Substitutions in a nanobody against a bacterial rhodanese domain-containing protein

A glutamate on one of the target's helices stands out at this site, surrounded in the starting model by nanobody side chains from the framework and all three CDRs. The target is a bacterial rhodanese domain-containing protein. All structures and outcomes here are model predictions, and none comes from an experiment.

Target sequence: MEMDPAQALEFLQANPSATLLDVREVEENAYCALKGSLLIPLNSLSEALSYVDEKKAVVVYCHHGIRSLAAVRMLREKGFTKATSLRGGIDLWSTQIDASVPRY

Starting nanobody: EVQLQESGGGLVQAGGSLRLSCAASGSISSFYMVGWYRQAPGKQREVVAVIWRGGYIYYVDSVKGRFTISRDNAKNTVYLQMNSLKPEDTAVYYCNVIPSVNVVVREWGKGTLVTVSS

Backbone model:
């Protein structure tokens, strides 16, 4: 259900059409975001599933990887059986993959 | 449930200053996020400034350099110092908190009106 940052980088490079789903709050996304990500806050996700393309792989992230795990469990129950969570969220991504992404 | 009470709004001439205060019923040092939003007549509510638990601060571009968000943890109070006010800053200003990131529940104040005359 999870990928670490290095695994996610390789996956996204190999799958450029995959959806990168940010389930954080609006203010967090405004402060920093992974490039190309779609923002649907966790509490809005169940009502907004039509915005997530079910034909594409989905990589879900949040700040530290806890909200995104909850999102993946819900997505898998709704038929997104290959949805995965970014371990450690955007915070770990900043430290391991791309230092230009600010931490908070 | 966190209770929030804003104060400090009013009428001010362009170029002037105001300081908004928001008193909270809980320990704001433990909250994931504290911040200020505003809503002008006929507009959507927009973020003005936020402080995350780690101390990092975000400002919307239109207020950067003019507004300063701060907090006093001992008084459980969040402040917004607004300098060089412009007519386009006229809005109802709302205090907002997210106490915990695990269950994202926002708590809002009732708002305080700021009117900036030209």
């Amino acid at each position: 259900m999870e990928m670490d940052p290095a695994q996610a980088l390789e996956f996204l490079q190999a799958n450029p059409s995959a959806t990168l789903l940010d389930v954080r709050e609006v203010e967090e996304n405004a402060y920093c975001a992974l490039k190309g990500s779609l923002l649907i806050p966790l509490n809005s996700l169940s009502e907004a599933l039509s915005y997530v393309d079910e034909k594409k792989a989905v990589v879900v992230y949040c700040h530290h990887g806890i909200r995104s795990l909850a999102a993946v469990r819900m997505l898998r129950e709704k038929g997104f059986t290959k949805a995965t969570s970014l371990r450690g969220g955007i915070d770990l991504w900043s430290t391991q993959i791309d230092a230009s992404v600010p931490r908070y | 449930e966190v209770q929030l009470q804003e104060s400090g709004g009013g009428l001010v001439q362009a170029g002037g200053s105001l300081r908004l205060s928001c008193a909270a019923s809980g320990s704001i040092s433990s909250f994931y996020m504290v911040g200020w939003y505003r809503q002008a007549p006929g507009k959507q509510r927009e973020v003005v400034a936020v402080i995350w638990r780690g101390g990092y601060i975000y400002y919307v571009d239109s207020v950067k350099g003019r507004f300063t968000i701060s907090r006093d943890n001992a008084k459980n109070t969040v402040y917004l110092q607004m300098n060089s006010l412009k007519p386009e800053d006229t809005a109802v200003y709302y205090c907002n908190v997210i106490p915990s990131v695990n269950v994202v529940v926002r708590e809002w104040g009732k708002g305080t009106l700021v009117t900036v005359s030209s």

Numbering runs sequentially along each chain and follows no antibody scheme. The glutamate is target E27. It hydrogen-bonds to binder Y37, forms a salt bridge with binder R106, and lies against binder M33, V47, V50 and W52. Every substitution is made in the binder, starting from the incumbent, the best design so far.

Design 1. Y32->G in CDR1 comes with N102->V in CDR3. Y32 hydrogen-bonds to target E28, H63 and R67 and rests against E28, while N102 only grazes target I66. Computed binding goes down sharply, and the model cannot place the nanobody reliably. Losing the tyrosine's polar network is a plausible cause, though this design cannot separate the two substitutions.

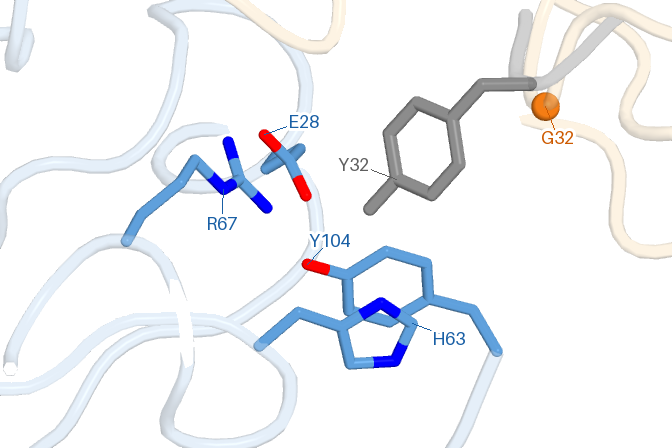
Y32->G overlaid on the incumbent's pose near target E28, H63 and R67, with the old side chain gray, the new one orange and target residues blue. Here and below, any dashes link polar atoms that lie close in one sampled model; only those that persist from model to model count as bonds in the text.

Design 2. Two CDR2 tyrosines change, Y56->W and Y58->M. Y56 lies against target R103 and Y104, and Y58 against target A30 and Y31. The design ranks far worse, with no dependable binding geometry. Tryptophan may crowd its neighbours, or flexible methionine may be a poor stand-in for a flat ring.

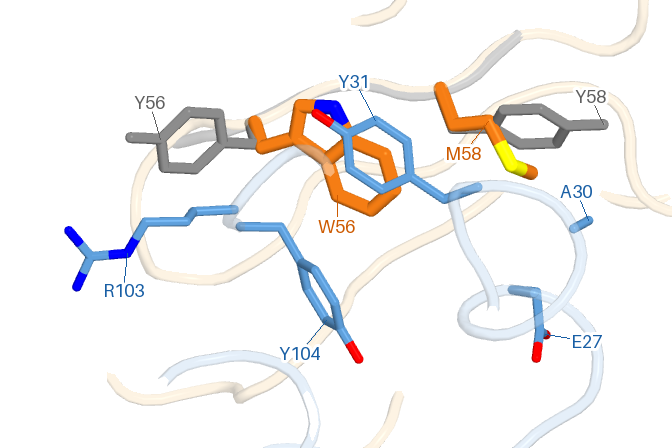
Y56->W and Y58->M overlaid on the incumbent's pose, with target A30, Y31, R103 and Y104.

Design 3. W52->Y is paired with Y58->V, both in CDR2. W52 spans target E27, E28, Y31 and Y104, and Y58 covers target A30 and Y31. By the model, this design is much less likely to bind, and its placement is uncertain. Valine may be too short to cover the helix, or the new hydroxyl at 52 may lack a partner.

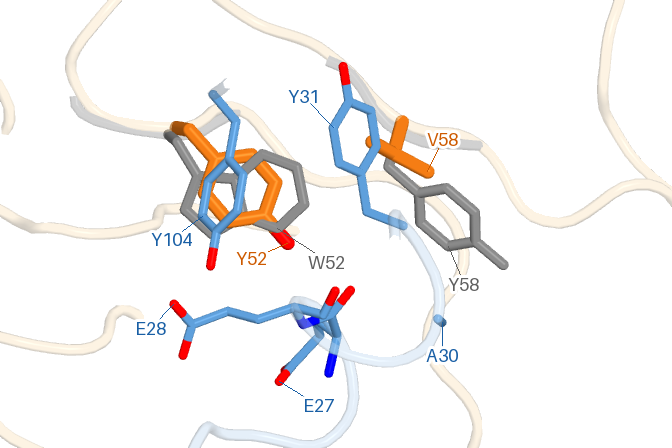
W52->Y and Y58->V overlaid on the incumbent's pose, with target E27, E28, A30, Y31 and Y104.

Design 4. Y56->H accompanies N96->D at the base of CDR3. Y56 contacts target R103 and Y104, and N96 just brushes target E27. The predicted effect is strongly negative, and no trustworthy complex emerges. Aspartate brings a negative charge close to E27, which could repel it, but the histidine's share is unknown.

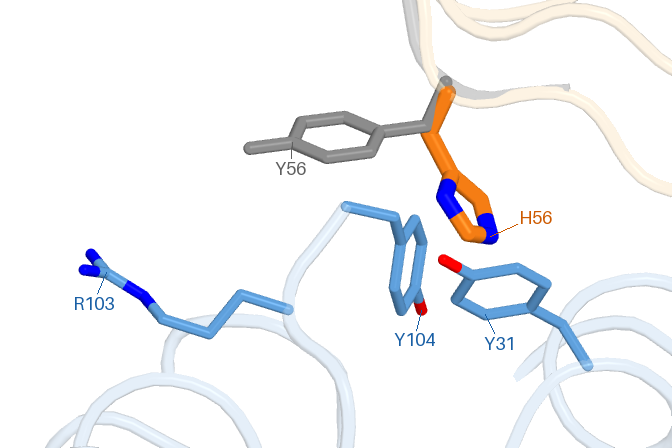
Y56->H overlaid on the incumbent's pose, beside target Y31, R103 and Y104.

Design 5. Y58->D is made alone, replacing the ring that lies over target A30 and Y31. The result is far inferior by the score, and the model finds no convincing fit. A methyl group and an aromatic ring form a largely nonpolar patch, which probably offers a short carboxylate little in return for shedding its water.

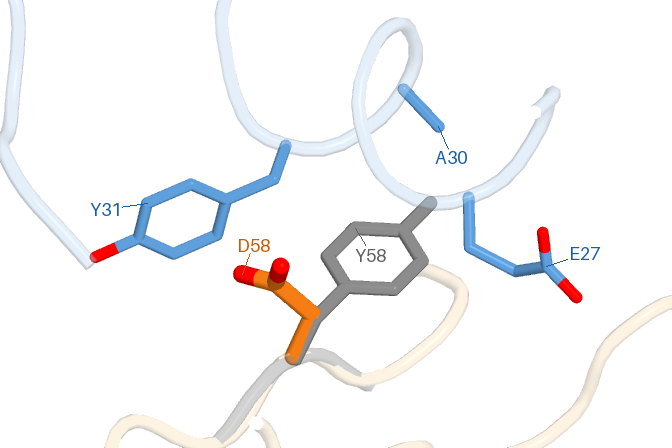
Y58->D overlaid on the incumbent's pose, with target E27, A30 and Y31.

Design 6. Y58->F removes only the hydroxyl from the same side chain over target A30 and Y31. Computed binding is essentially unchanged, so the incumbent stays. F58 keeps both contacts, while binder V101 slips away from target R67. Read alongside the aspartate, this suggests that the ring does the work at 58 and the hydroxyl is dispensable.

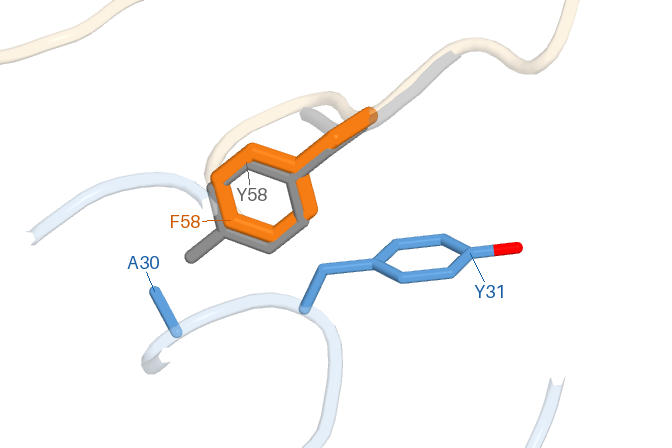
Y58->F beside target A30 and Y31.

Design 7. R106->T changes the CDR3 arginine that forms salt bridges with target E25 and E27. Computed binding falls steeply, leaving the nanobody's position unresolved. Threonine is short and neutral, so the likely cost is the loss of a positive charge able to reach both glutamates.

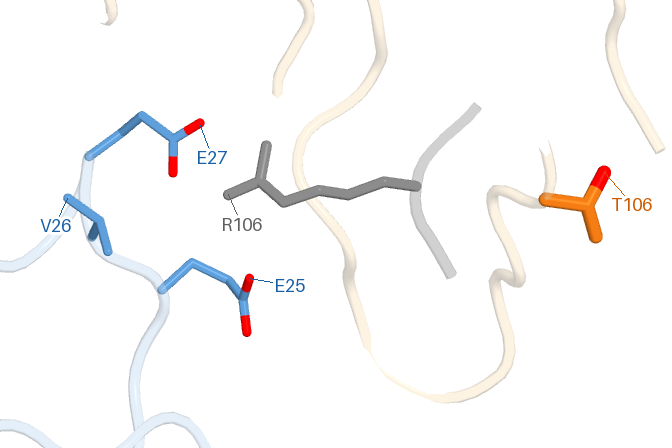
R106->T overlaid on the incumbent's pose, with target E25, V26 and E27.

Design 8. Y32->H is combined with R106->N. The tyrosine hydrogen-bonds to target E28, H63 and R67, and the arginine pairs with target E25 and E27. This design ranks far worse and yields no reliable complex. Both replacements can form hydrogen bonds, but both are shorter and asparagine has no charge, so polarity alone seems insufficient.

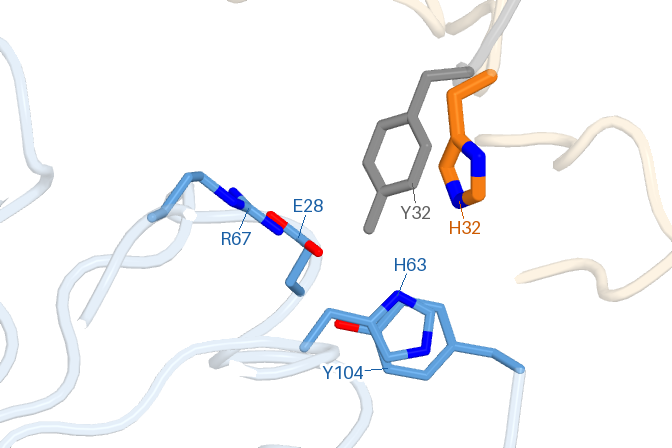
Y32->H overlaid on the incumbent's pose, near target E28, H63 and R67.

Design 9. Y32->G now appears alone, removing the side chain that links target E28, H63 and R67. The predicted effect is heavily negative, and the model again fails to settle on an arrangement. This substitution is therefore enough to account for design 1. The lost hydrogen bonds and ring contact probably matter, and glycine may also loosen CDR1.

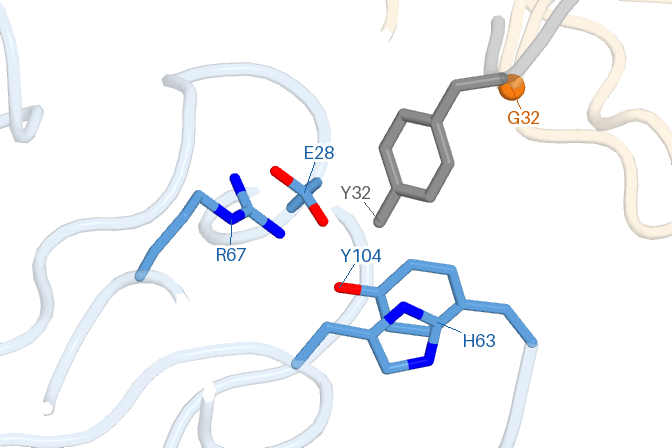
Y32->G overlaid on the incumbent's pose, with target E28, H63, R67 and Y104.

Design 10. Y56->D comes with I98->V in CDR3. Y56 leans on target R103 and Y104, while I98 has only marginal contact with target E25. The model judges the design much less likely to bind and gives it no firm orientation. Although aspartate might pair with R103, it adds negative charge against a glutamate-rich site. That is a possible cause, but neither substitution is isolated.

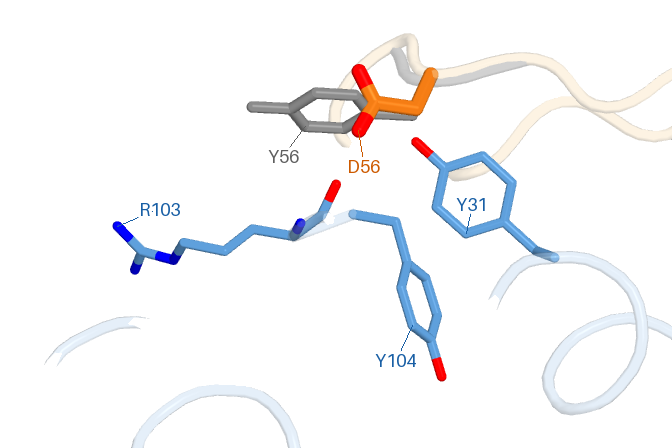
Y56->D overlaid on the incumbent's pose, with target Y31, R103 and Y104.

Design 11. Y32->W and R106->Y put different aromatic groups at the position bonded to target E28, H63 and R67 and the one paired with target E25 and E27. By the score, the design is greatly inferior, and its docking is uncertain. Ring surface apparently cannot make up for losing the hydroxyl at 32 and the charge at 106 together.

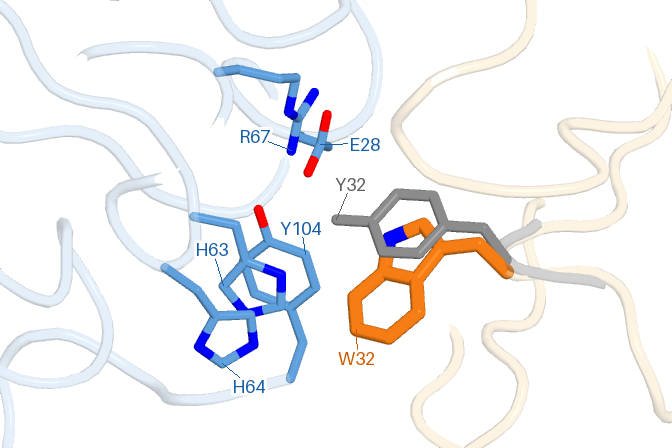
Y32->W overlaid on the incumbent's pose, with target E28, H63, H64 and R67.

Design 12. M33->K in CDR1 joins W52->R. M33 touches target E27, and W52 touches target E27, E28, Y31 and Y104. Computed binding goes far down, with no credible placement. Positive charges might seem suited to these glutamates, but the original residues supply close, largely nonpolar contact, which flexible charged chains may reproduce poorly.

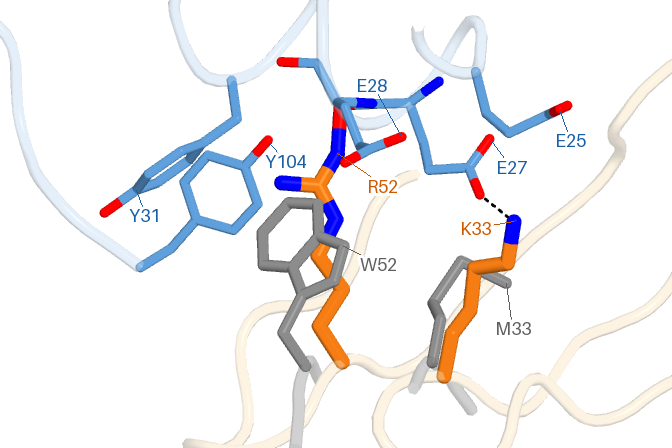
W52->R and M33->K among target E25, E27, E28, Y31 and Y104.

Design 13. I98->Y and R106->Y both alter CDR3, where I98 skims target E25 and R106 bridges target E25 and E27. The design ranks much worse, and the model cannot orient it with confidence. Loss of the salt bridges is the simplest reading, consistent with design 7, though extra bulk at 98 may contribute.

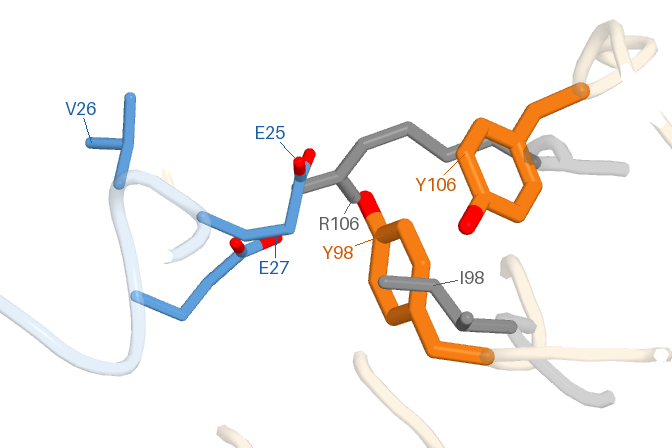
R106->Y and I98->Y overlaid on the incumbent's pose, with target E25, V26 and E27.

Design 14. W52->L comes with V104->Y in CDR3. W52 contacts target E27, E28, Y31 and Y104. Binder V104 touches target E25 and hydrogen-bonds through its backbone to target N43. The predicted effect is large and negative. L52 retains only target E28 and Y104, while the new tyrosine lies against target R67 and hydrogen-bonds to it, giving up the valine's contacts. Binder M33 gains target E25 and E28, and binder Y56 trades target R103 for Y31. Binder Y37 and V47 no longer press against target E27, so a looser fit around that glutamate may be the cost, whichever substitution causes it.

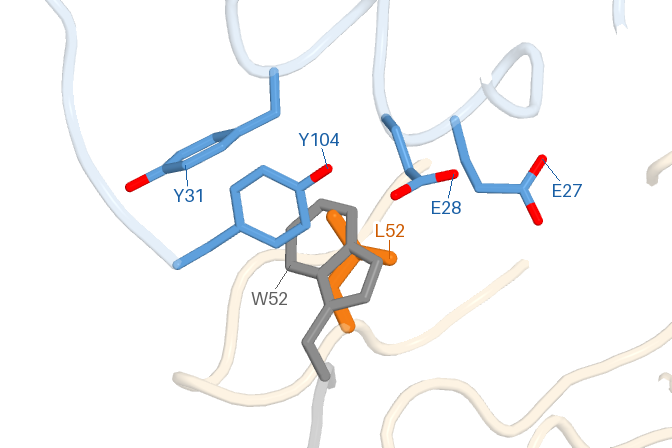
W52->L with target E27, E28, Y31 and Y104.

Design 15. N96->D is made alone, at a position that only lightly touches target E27. The design is far less likely to bind, by the model, and no well-defined complex forms. Because the size hardly changes, repulsion from E27 is the probable reason. This substitution could account for design 4 by itself, leaving Y56->H undecided.

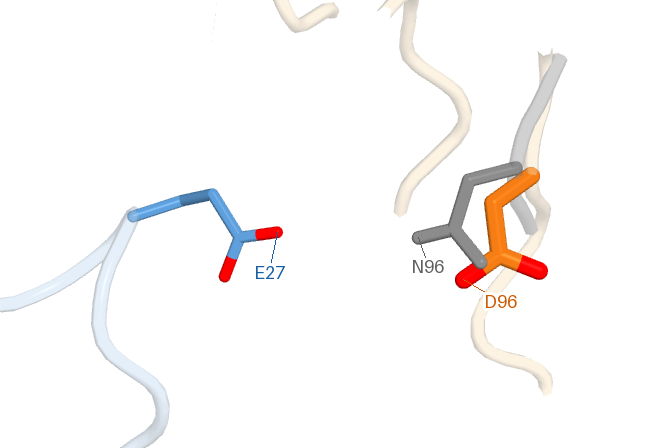
N96->D overlaid on the incumbent's pose, beside target E27.

Design 16. I98->T puts a smaller, polar residue at the position that grazes target E25. The design ranks about level with the incumbent and is not carried forward. T98 makes no consistent target contact, binder M33 gains target E25, and binder V104 loses its backbone hydrogen bond to target N43. Neither the isoleucine nor that bond appears essential.

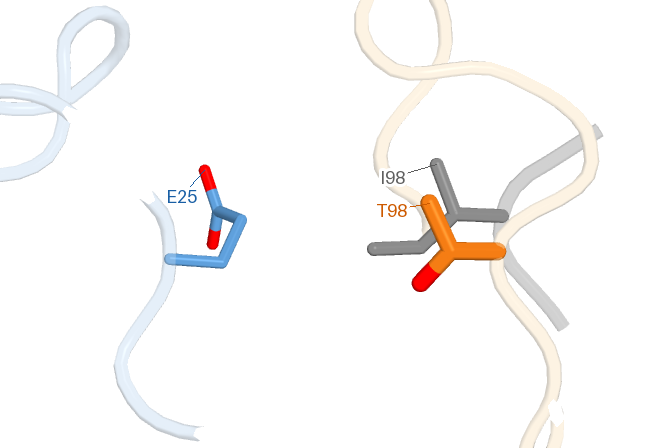
I98->T near target E25.

Design 17. Y56->P replaces the CDR2 tyrosine resting on target R103 and Y104. Computed binding goes up, and this design becomes the incumbent. P56 keeps target Y104 and gives up R103, so added contact does not explain the gain. Proline may steady the CDR2 turn while still offering a compact nonpolar face. A large ring is evidently unnecessary here.

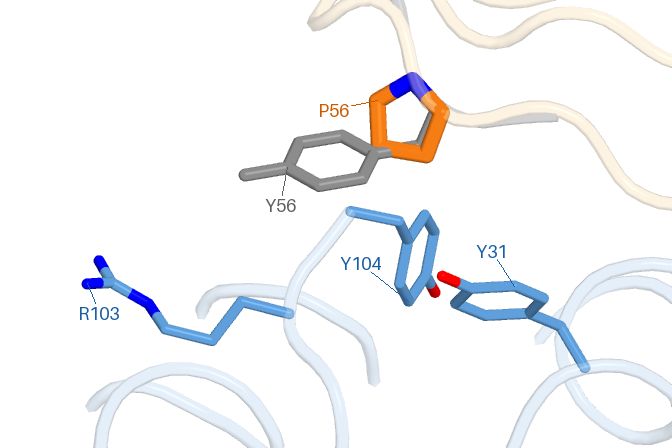
Y56->P with target Y31, R103 and Y104.

Design 18. With P56 in place, W52->F is combined with V101->P in CDR3. W52 contacts target E27, E28, Y31 and Y104, and V101 contacts target R67. The design is superior by the score, and both substitutions carry forward. F52 and P101 keep the same partners, while binder M33 gains target E25 and E28 and binder P56 gains target Y31. The smaller ring may let its neighbours settle closer, or proline may stiffen CDR3, and the credit cannot be divided.

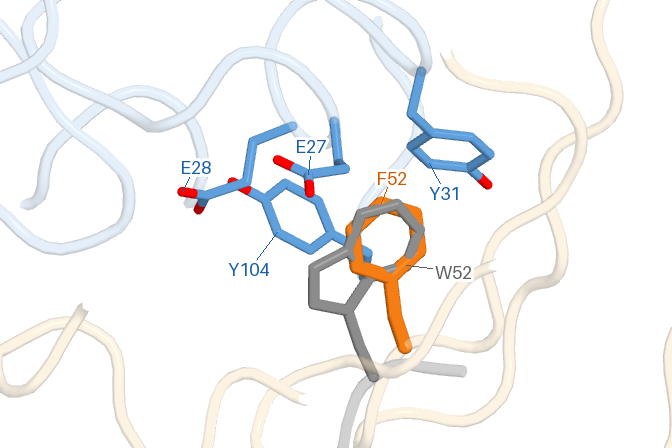
W52->F among target E27, E28, Y31 and Y104.

Design 19. V50->T in CDR2 comes with P101->L. V50 lies against target E27, and P101 against target R67. The predicted effect is positive, making this the incumbent. T50 and L101 keep those partners, while binder M33 loses target E28 and binder V104 loses target E25. The contacts do not explain the gain. Threonine may offer a more polar setting for the glutamate, although no new hydrogen bond appears, or leucine may better cover the arginine's aliphatic stem.

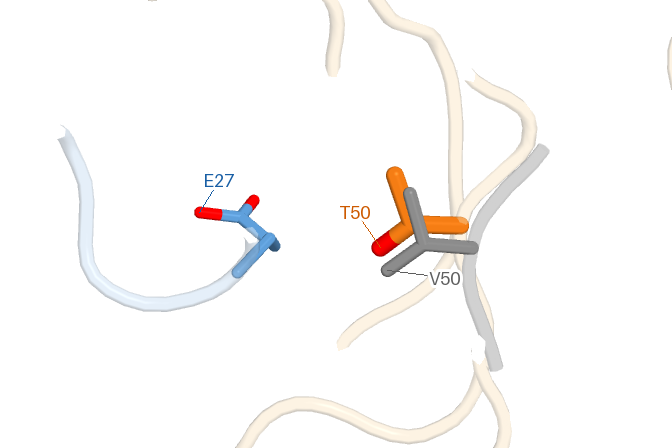
V50->T beside target E27.

Design 19 is the best overall. It carries V50->T, W52->F, Y56->P and V101->L, ranks far better than the starting nanobody, and has a confidently predicted interface.

Final nanobody: EVQLQESGGGLVQAGGSLRLSCAASGSISSFYMVGWYRQAPGKQREVVATIFRGGPIYYVDSVKGRFTISRDNAKNTVYLQMNSLKPEDTAVYYCNVIPSLNVVVREWGKGTLVTVSS

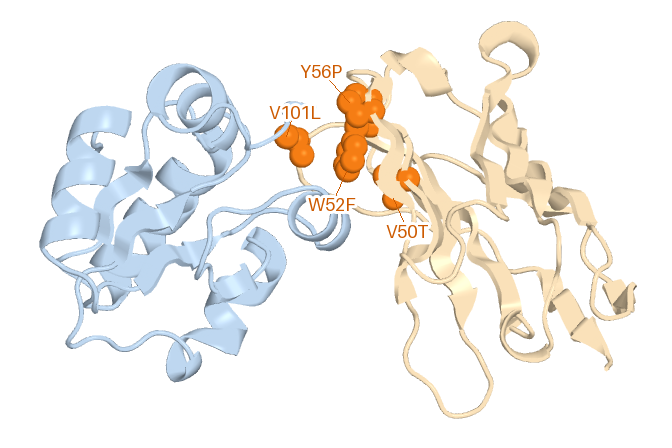
The final complex, with the target pale blue, the binder pale orange and the side chains that differ from the start as orange spheres.

The predictions favor a binder that encloses target E27 and answers its charge. Binder R106 supplies the long, positive side chain for target E25 and E27, and binder Y37 adds a hydrogen bond to E27, with M33, V47 and T50 fitting closely around it. Y37 and V47 are never varied, so their importance is inferred from contacts alone. Binder position 32 favors tyrosine, which links target E28, H63 and R67.

Around target A30, Y31 and Y104, the predictions favor a flat ring at binder 58, either tyrosine or phenylalanine, an aromatic residue at 52, and compact proline at 56. Nonpolar residues at binder 101 suit target R67, while 98 tolerates threonine. F52, T50 and L101 are supported only as parts of paired substitutions.

The clearest things to avoid, by the model, are aspartate at binder 96 or 58, removal of the Y32 side chain, and a short neutral residue in place of R106. Placing positive charges at both 33 and 52 is also disfavored, even against this acidic site.